Designing an antibody against an archaeal CARDB domain

The target is a CARDB domain-containing protein from Thermoprotei, possibly a single domain of it. Its site consists of a loop, the strands on either side and some neighboring surface. All structures here are predicted, and changes in binding come from a computer model's assessment of those interfaces, not from measurement.

Target: MSEQIRIEGVSIKLSENKPGIYKITIFIKNVGEVKADINSAYVFNIYGNVFCSEILNISLQPGEVNTISLECKLEERAPYFAKVATKKGQESLYSFNI

Starting antibody Fv: VH: QVQLQESGAELVRPGASVKLSCKASGYTFTKHGMNWVKQRPGQGLEWIGNIIPFDGSTNYNQKFKDKATLTVDKSSNTAYIQLSSPTSEDSAVYYCTRADDSLDYWGQGTTLTVSA VL: DIQLTQSPALMSASPGEKVTMTCSASSSVSNVYWYQQKPRSSPKPWIYLTSRLASGVPARFSGSGSGTSYSLTISSMEAEDAATYYCQQYYDLKATFGGGTKLELK

Folding the sequences together gives this model.
Amino acid sequence: MSEQIRIEGVSIKLSENKPGIYKITIFIKNVGEVKADINSAYVFNIYGNVFCSEILNISLQPGEVNTISLECKLEERAPYFAKVATKKGQESLYSFNI
Amino acid sequence: QVQLQESGAELVRPGASVKLSCKASGYTFTKHGMNWVKQRPGQGLEWIGNIIPFDGSTNYNQKFKDKATLTVDKSSNTAYIQLSSPTSEDSAVYYCTRADDSLDYWGQGTTLTVSA
Amino acid sequence: DIQLTQSPALMSASPGEKVTMTCSASSSVSNVYWYQQKPRSSPKPWIYLTSRLASGVPARFSGSGSGTSYSLTISSMEAEDAATYYCQQYYDLKATFGGGTKLELK
Repeated sequence: MSEQIRIEGVSIKLSENKPGIYKITIFIKNVGEVKADINSAYVFNIYGNVFCSEILNISLQPGEVNTISLECKLEERAPYFAKVATKKGQESLYSFNI
Repeated sequence: QVQLQESGAELVRPGASVKLSCKASGYTFTKHGMNWVKQRPGQGLEWIGNIIPFDGSTNYNQKFKDKATLTVDKSSNTAYIQLSSPTSEDSAVYYCTRADDSLDYWGQGTTLTVSA
Repeated sequence: DIQLTQSPALMSASPGEKVTMTCSASSSVSNVYWYQQKPRSSPKPWIYLTSRLASGVPARFSGSGSGTSYSLTISSMEAEDAATYYCQQYYDLKATFGGGTKLELK
């Protein structure tokens, strides 16, 4: 209850001259009552295939927002999920389509 | 060159916990979810769940939530399914199958027989 | 949970016949996937993202559909097409399979 994070949205930008490569920017907010220590983020599909990932060390105070950028090779019209996790095991998922 | 090699056939008594394995080769293990599928003799396919080796996170079919436990050993590129308290209903072929845009590679299947 | 109902459960076709089998979802899904399984063999990916053929699948196969209604079609039956075909979908990070359509050579 005290630690809680939420992905507020993702921004999707196709890399020019790199077919199928997207910059995915994840907007992450601490919506809980205590500091959240973010340790990972990744983009995956419904089968669990991981297309891009980062190990992170980002601290968010309550109410704070930050961004996480990933570069991913993705298929058009396919569904994906972004996930952000804390060191204490809290996580947030966000579905999006290319 | 992608291969999923499952463990050999098992014969167990009811209630004796069993752990089946799936050794992966030919790809980056941590980038592909591993899925497990059950097929009873003469019947269709049932999805048990998946595990994402990157962080060990799991998603289960609710029917199997209290029956199956999925784990991975990243050092050996091996996925496991453990079945608790087997009954005759658990006698089946168990497949491991790799995720990509679909379930693109399947193991050969492991036959589990729970003796009556 | 979303249920997939495949129809018919069993069918037969002579060489050269057009074959169509269906997969109906209890509520709308984004895509359906198809797998072919022959006796004593692992399932093989056959059609993904509703209409895209997996590697090595003959061009006589096609997939179509949207919402709750999906189908697999063989434009001209061949003997090696006799198999059981399963549809699958993912919803809310959970997969379900249909009950299968067994296709026999007549």

H: and L: mark the antibody's heavy and light chains, each numbered sequentially rather than by an antibody scheme. Unprefixed residues belong to the target. Each variant is built on, and compared with, the best design so far.

Problem: H:His32 packs and hydrogen-bonds with Asn49, while H:Asp55 does both with Tyr42 and forms a salt bridge to Lys83. What follows from swapping H:histidine 32 to serine and H:aspartate 55 to phenylalanine?

Solution: The variant is predicted to bind far more weakly, and the model cannot place it reliably. Losing the ring against Asn49, the charge facing Lys83, or both could be responsible.

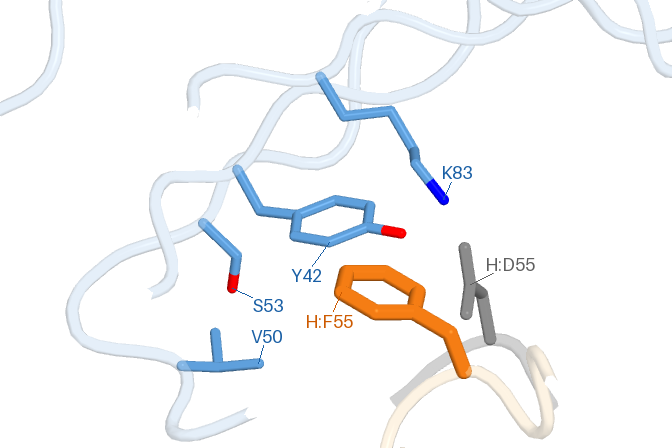
H:aspartate 55 to phenylalanine near Tyr42 and Lys83, with the old side chain gray, the new one orange and target residues blue. Throughout, dashed lines are the polar contacts of just the one model drawn; a bond that most other predictions lack is treated as absent in the text.

Problem: H:Ile52 rests on Phe44 and Gly48, and L:Tyr90 on Ile46 and Tyr47. How do H:isoleucine 52 to leucine and L:tyrosine 90 to serine fare?

Solution: They are computed to be very unfavorable, leaving no trustworthy arrangement. Serine presumably cannot replace the ring's broad surface, and leucine's different branching may fit poorly.

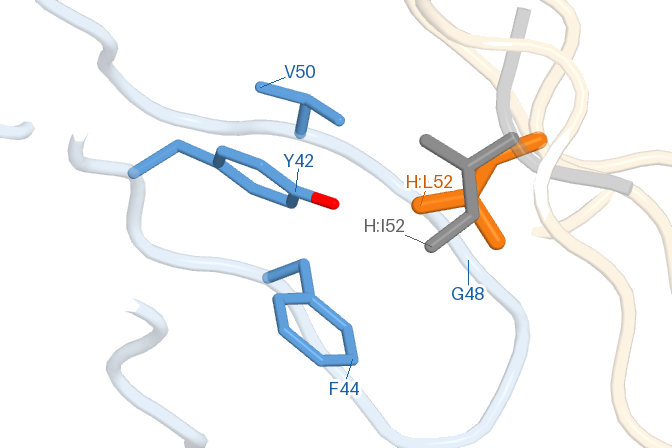
H:isoleucine 52 to leucine beside Tyr42, Phe44 and Gly48.

Problem: H:Asp100 hydrogen-bonds to Asn49 and, through its backbone, Asn45; H:Asp104 has no lasting target contact. What happens with H:aspartate 100 to threonine and H:aspartate 104 to threonine?

Solution: The modelled interaction gets much stronger, and both swaps are kept. H:Thr100 only grazes the target and H:Thr104 stays clear, but H:Asp101 now packs and hydrogen-bonds with Tyr47. Shedding two negative charges may let this loop settle near acidic Glu76, outweighing a lost salt bridge between L:Arg52 and Glu75.

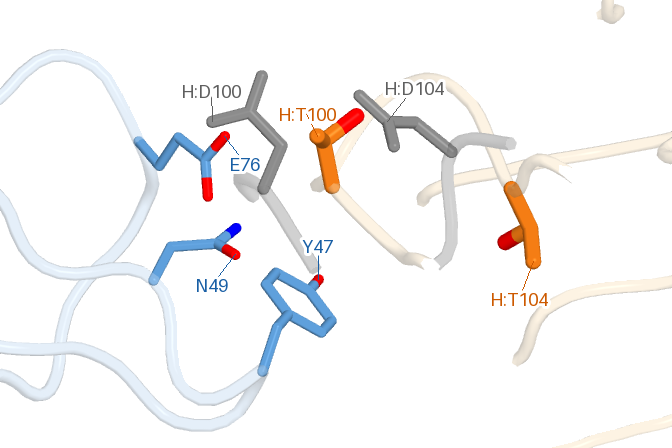
H:aspartate 100 to threonine and H:aspartate 104 to threonine, with Tyr47, Asn49 and Glu76.

Problem: H:His32 still engages Asn49, and H:Phe54 lies against Tyr42 and Ser53. What about H:histidine 32 to tyrosine with H:phenylalanine 54 to leucine?

Solution: The pair is predicted to be helpful and is carried forward. Tyrosine packs on Asn49 without histidine's hydrogen bond, but the H:Gly33 backbone gains one there. Leucine meets Tyr42 and Val50, plausibly a good hydrophobic match, though the credit cannot be divided.

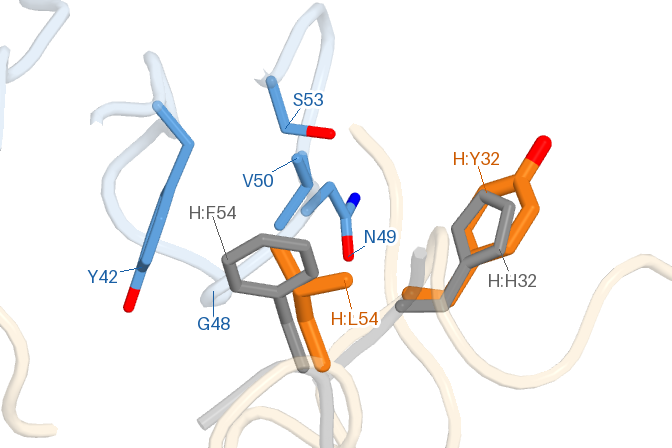
H:phenylalanine 54 to leucine and H:histidine 32 to tyrosine, near Tyr42, Asn49 and Val50.

Problem: H:Thr100 brushes Tyr47, Asn49 and Glu76, and L:Tyr90 covers Ile46 and Tyr47. What comes of H:threonine 100 to methionine and L:tyrosine 90 to phenylalanine?

Solution: This variant is predicted to bind more weakly. Phenylalanine keeps the packing and methionine's backbone bonds to Asn49, but H:Asp101 trades its side-chain hold on Tyr47 for a backbone bond, which may be the cost.

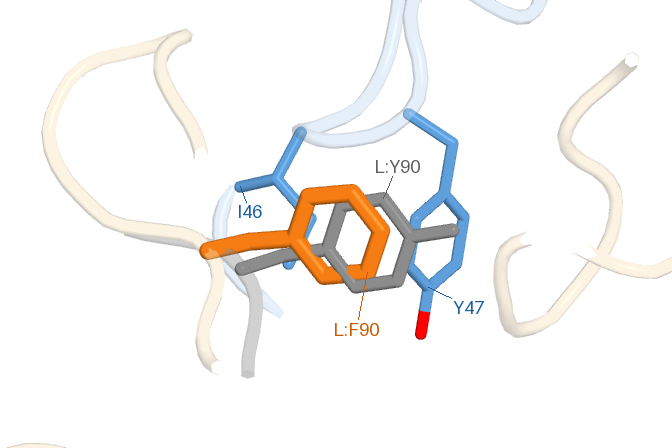
L:tyrosine 90 to phenylalanine beside Ile46 and Tyr47.

Problem: H:Ala99 packs on Tyr47 and bonds to Asn49 through its backbone; L:Leu49 just reaches Arg77. What do H:alanine 99 to leucine and L:leucine 49 to phenylalanine do?

Solution: They are predicted to destabilize the complex greatly. Leucine retains alanine's contacts, phenylalanine meets Ala78, and H:Asn35 bonds to the Tyr47 backbone. However, L:Tyr33 loses its hydrogen bond to Tyr47, suggesting that added bulk shifts that ring.

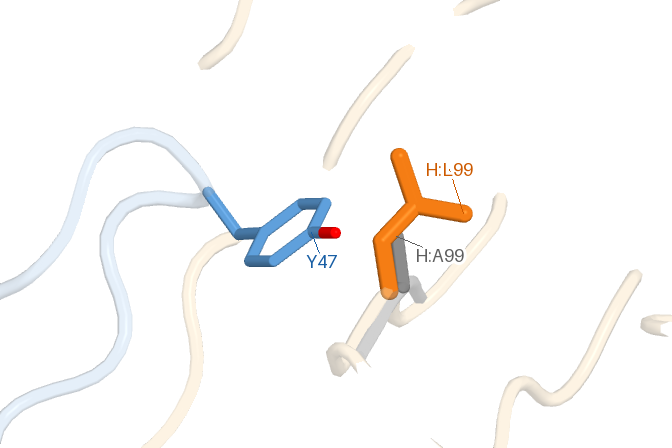
H:alanine 99 to leucine next to Tyr47.

Problem: H:Tyr32 leans on Asn49, and H:Asp55 holds Tyr42 and Lys83 while lying near acidic Glu91. How does the model treat H:tyrosine 32 to glutamine with H:aspartate 55 to tyrosine?

Solution: The modelled interaction gets much weaker. Glutamine hydrogen-bonds to Asn49, and the new tyrosine packs on Ser40, Tyr42 and Ser53. These contacts apparently cannot repay losing the salt bridge and H:Leu54's packing on Tyr42.

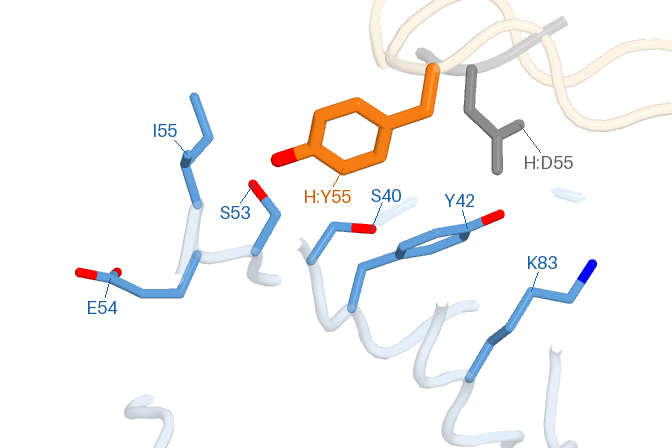
H:aspartate 55 to tyrosine among Ser40, Tyr42, Ser53 and Lys83.

Problem: Neither H:Leu103 nor L:Asp92 touches the target consistently at this stage. What is the effect of H:leucine 103 to threonine and L:aspartate 92 to asparagine?

Solution: The swaps are computed to be favorable, and both stay. Neither new residue makes a lasting contact, so the contacts offer no explanation; overall charge or loop shape might matter.

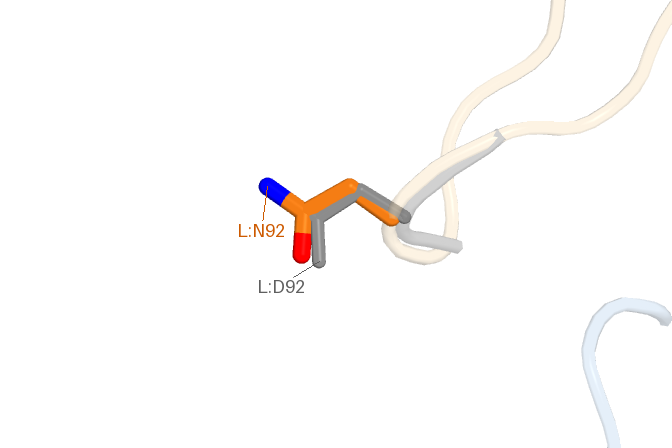
L:aspartate 92 to asparagine, with no target residue near enough to draw.

Problem: H:Gly33 hydrogen-bonds through its backbone to Gly48 and Asn49, while H:Thr100 skims the target. What results from H:glycine 33 to methionine and H:threonine 100 to isoleucine?

Solution: They are predicted to be very harmful, and no dependable binding geometry emerges. The close backbone approach probably leaves no room for methionine, although isoleucine may contribute.

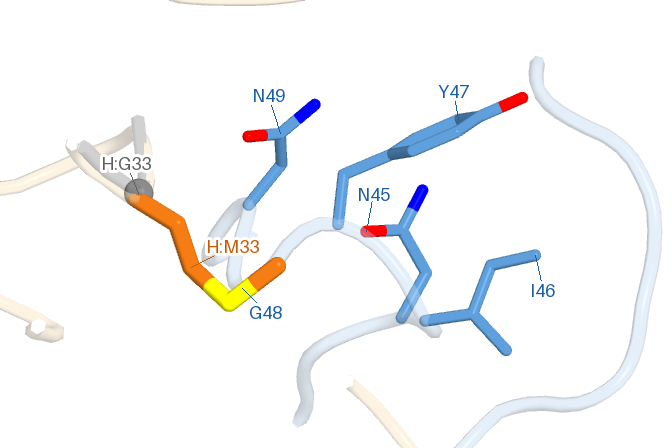
H:glycine 33 to methionine, overlaid on the earlier design's pose, near Tyr47, Gly48 and Asn49.

Problem: H:Lys31 pairs backbones with Val50. H:Asp101 hydrogen-bonds to Tyr47 and the Arg77 backbone, and packs on Glu76 and Arg77. How do H:lysine 31 to methionine and H:aspartate 101 to glutamate perform?

Solution: Weaker binding is predicted. Methionine adds packing on Val50 and glutamate forms a salt bridge with Arg77, but the bond to Tyr47 disappears, as does H:Ser57's bond to Lys83. The longer acid may reach Arg77 at Tyr47's expense.

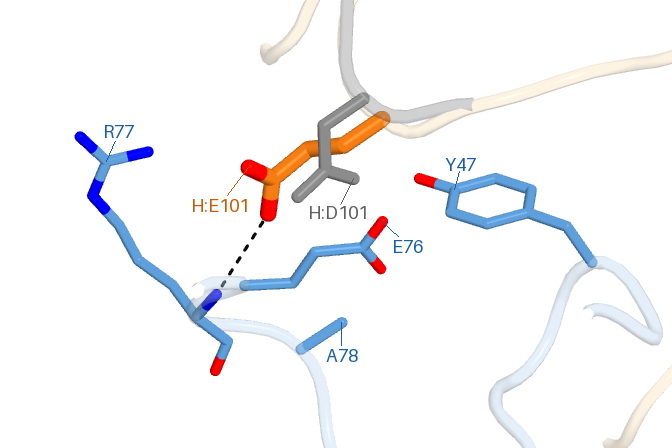
H:aspartate 101 to glutamate beside Tyr47, Glu76 and Arg77.

Problem: H:Gly33 lies along Gly48 and Asn49, and H:Leu54 against Tyr42 and Val50. What happens with H:glycine 33 to leucine and H:leucine 54 to valine?

Solution: The result is computed to be strongly unfavorable, with the antibody's placement left uncertain. Crowding at H:33 is a likely cause, and shorter valine may also lose packing.

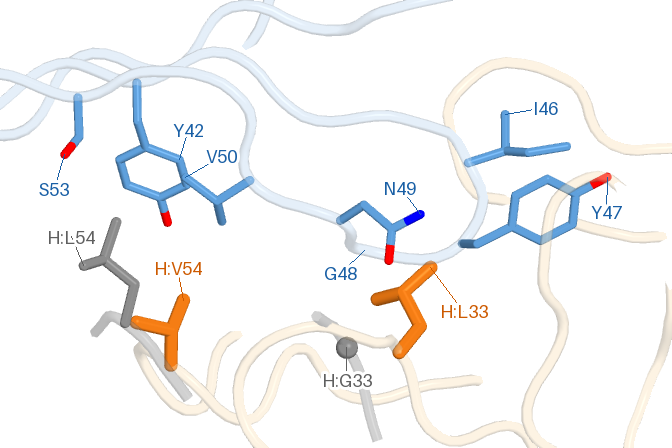
H:glycine 33 to leucine and H:leucine 54 to valine, with Tyr42, Gly48, Asn49 and Val50.

Problem: H:Ile52 contacts Tyr42, Phe44 and Gly48; L:Tyr33 packs and hydrogen-bonds with Tyr47. What about H:isoleucine 52 to tyrosine and L:tyrosine 33 to tryptophan?

Solution: The modelled interaction weakens sharply. Both new rings pack on the target, but H:52 leaves Tyr42, L:33 loses its hydrogen bond, and H:Gly33 releases Asn49. Larger side chains may wedge the surfaces apart.

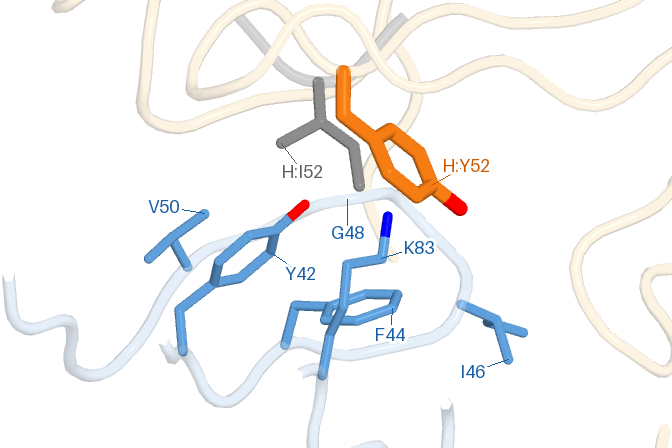
H:isoleucine 52 to tyrosine near Tyr42, Phe44 and Gly48.

Problem: H:Leu54 covers Tyr42 and Val50, and L:Tyr90 covers Ile46 and Tyr47. What follows from H:leucine 54 to lysine and L:tyrosine 90 to methionine?

Solution: The variant is predicted to bind much more weakly. Both residues keep their partners and lysine bonds to Ser53, yet H:Ile52 loses its packing on Tyr42, and L:Tyr33 its packing on Tyr47. Flexible chains may support the neighboring contacts less well.

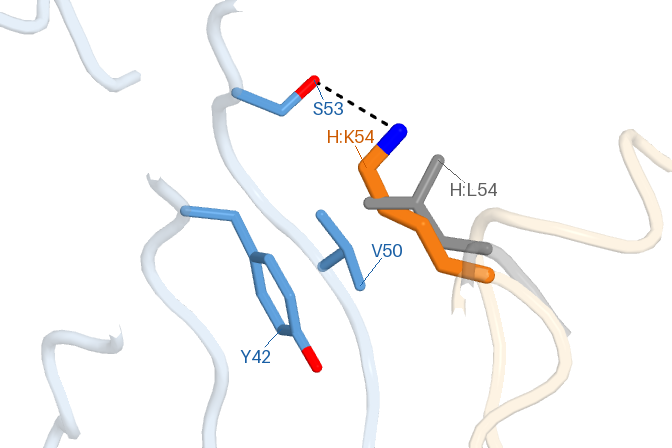
H:leucine 54 to lysine beside Tyr42, Val50 and Ser53.

Problem: The backbones of H:Lys31 and H:Gly33 bond to Val50, Gly48 and Asn49. How do H:lysine 31 to arginine and H:glycine 33 to serine fare?

Solution: They are predicted to destabilize the complex severely. Arginine preserves the Val50 bond. Serine bonds to the Tyr47 backbone, but presses on Gly48 instead of pairing with it, and H:Ala99 comes off Tyr47. Even a small side chain seems too much here.

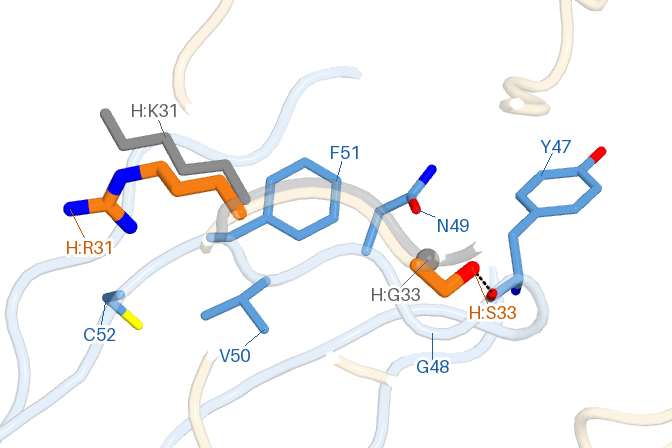
H:glycine 33 to serine and H:lysine 31 to arginine, along Tyr47, Gly48, Asn49 and Val50.

Problem: H:Leu54 sits on Tyr42 and Val50, and H:Ser57 hydrogen-bonds to Lys83. What do H:leucine 54 to phenylalanine and H:serine 57 to glycine do?

Solution: The pair is predicted to be harmful. Phenylalanine exchanges Val50 for Ser53, and glycine lacks the hydroxyl that held Lys83. Either could explain the decline, which comes despite H:Asp101 shifting into a salt bridge with Arg77.

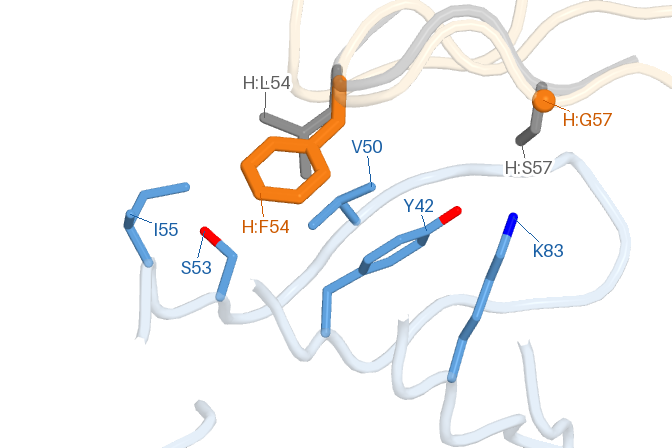
H:leucine 54 to phenylalanine and H:serine 57 to glycine, near Tyr42, Val50, Ser53 and Lys83.

Problem: H:Asp55 engages Tyr42 and Lys83, and H:Asp101 engages Tyr47, Glu76 and Arg77. What comes of H:aspartate 55 to isoleucine and H:aspartate 101 to arginine?

Solution: Far weaker binding is predicted. Isoleucine packs on Tyr42 and Phe44, while arginine packs on Tyr47 and pairs with Glu75. Both aspartates' hydrogen bonds and the Lys83 salt bridge vanish, probably costing more than is gained.

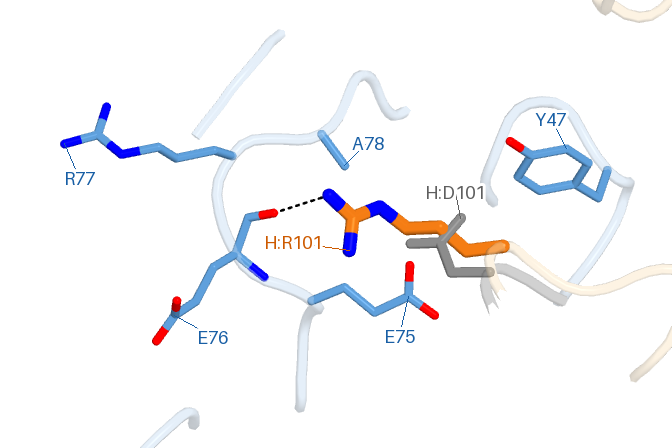
H:aspartate 101 to arginine near Tyr47, Glu75, Glu76 and Arg77.

Problem: H:Leu54 touches Tyr42 and Val50, and H:Thr100 has only glancing contacts. What results from H:leucine 54 to tryptophan and H:threonine 100 to tryptophan?

Solution: This is computed to be highly unfavorable. H:Trp54 packs on Ser40, Tyr42 and Ser53, and H:Trp100 on Phe51. H:Asp101 lets go of Arg77 and stops packing on Glu76, perhaps displaced by its bulky neighbor.

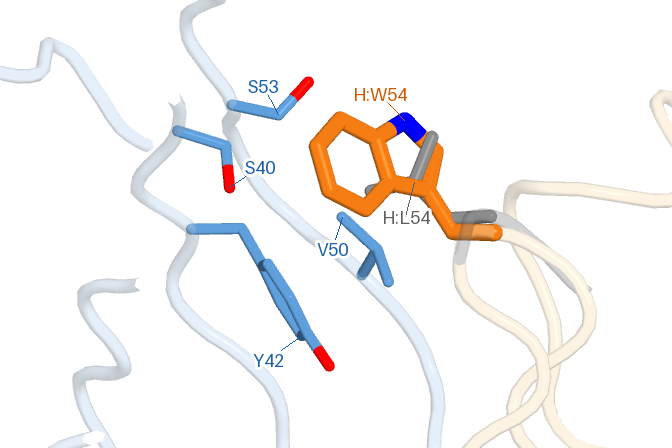
H:leucine 54 to tryptophan among Ser40, Tyr42, Val50 and Ser53.

The best design overall carries H:Tyr32, H:Leu54, H:Thr100, H:Thr103, H:Thr104 and L:Asn92. It is predicted to bind far more tightly than the starting antibody, and its interface is modelled with confidence.

Final design: VH: QVQLQESGAELVRPGASVKLSCKASGYTFTKYGMNWVKQRPGQGLEWIGNIIPLDGSTNYNQKFKDKATLTVDKSSNTAYIQLSSPTSEDSAVYYCTRATDSTTYWGQGTTLTVSA VL: DIQLTQSPALMSASPGEKVTMTCSASSSVSNVYWYQQKPRSSPKPWIYLTSRLASGVPARFSGSGSGTSYSLTISSMEAEDAATYYCQQYYNLKATFGGGTKLELK

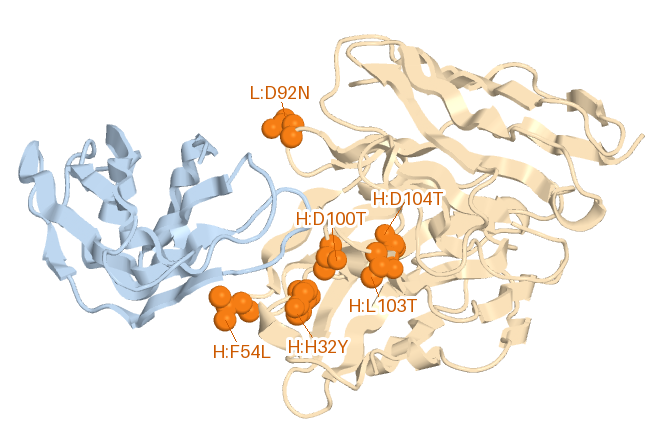
The final complex, with the target pale blue, the antibody pale orange and side chains changed from the start as orange spheres.

Because swaps came in pairs, single-position preferences remain inferences. The predictions favor a close backbone fit to Gly48, Asn49 and Val50, with glycine at H:33 and a ring at H:32. Around Tyr47, they favor tyrosines at L:33 and L:90, a small alanine at H:99 and a short, hydrogen-bonding aspartate at H:101. The patch of Tyr42, Phe44 and Val50 suits medium-sized hydrophobic residues, H:Ile52 and H:Leu54, while Lys83 is best met by an acid at H:55 and a hydroxyl at H:57.

At the margins, the predictions favor small neutral polar residues at H:100, H:103, H:104 and L:92. They argue against any side chain at H:33, extra bulk at H:52, H:54, H:99 or H:100, and giving up established hydrogen bonds for more packing or a new salt bridge.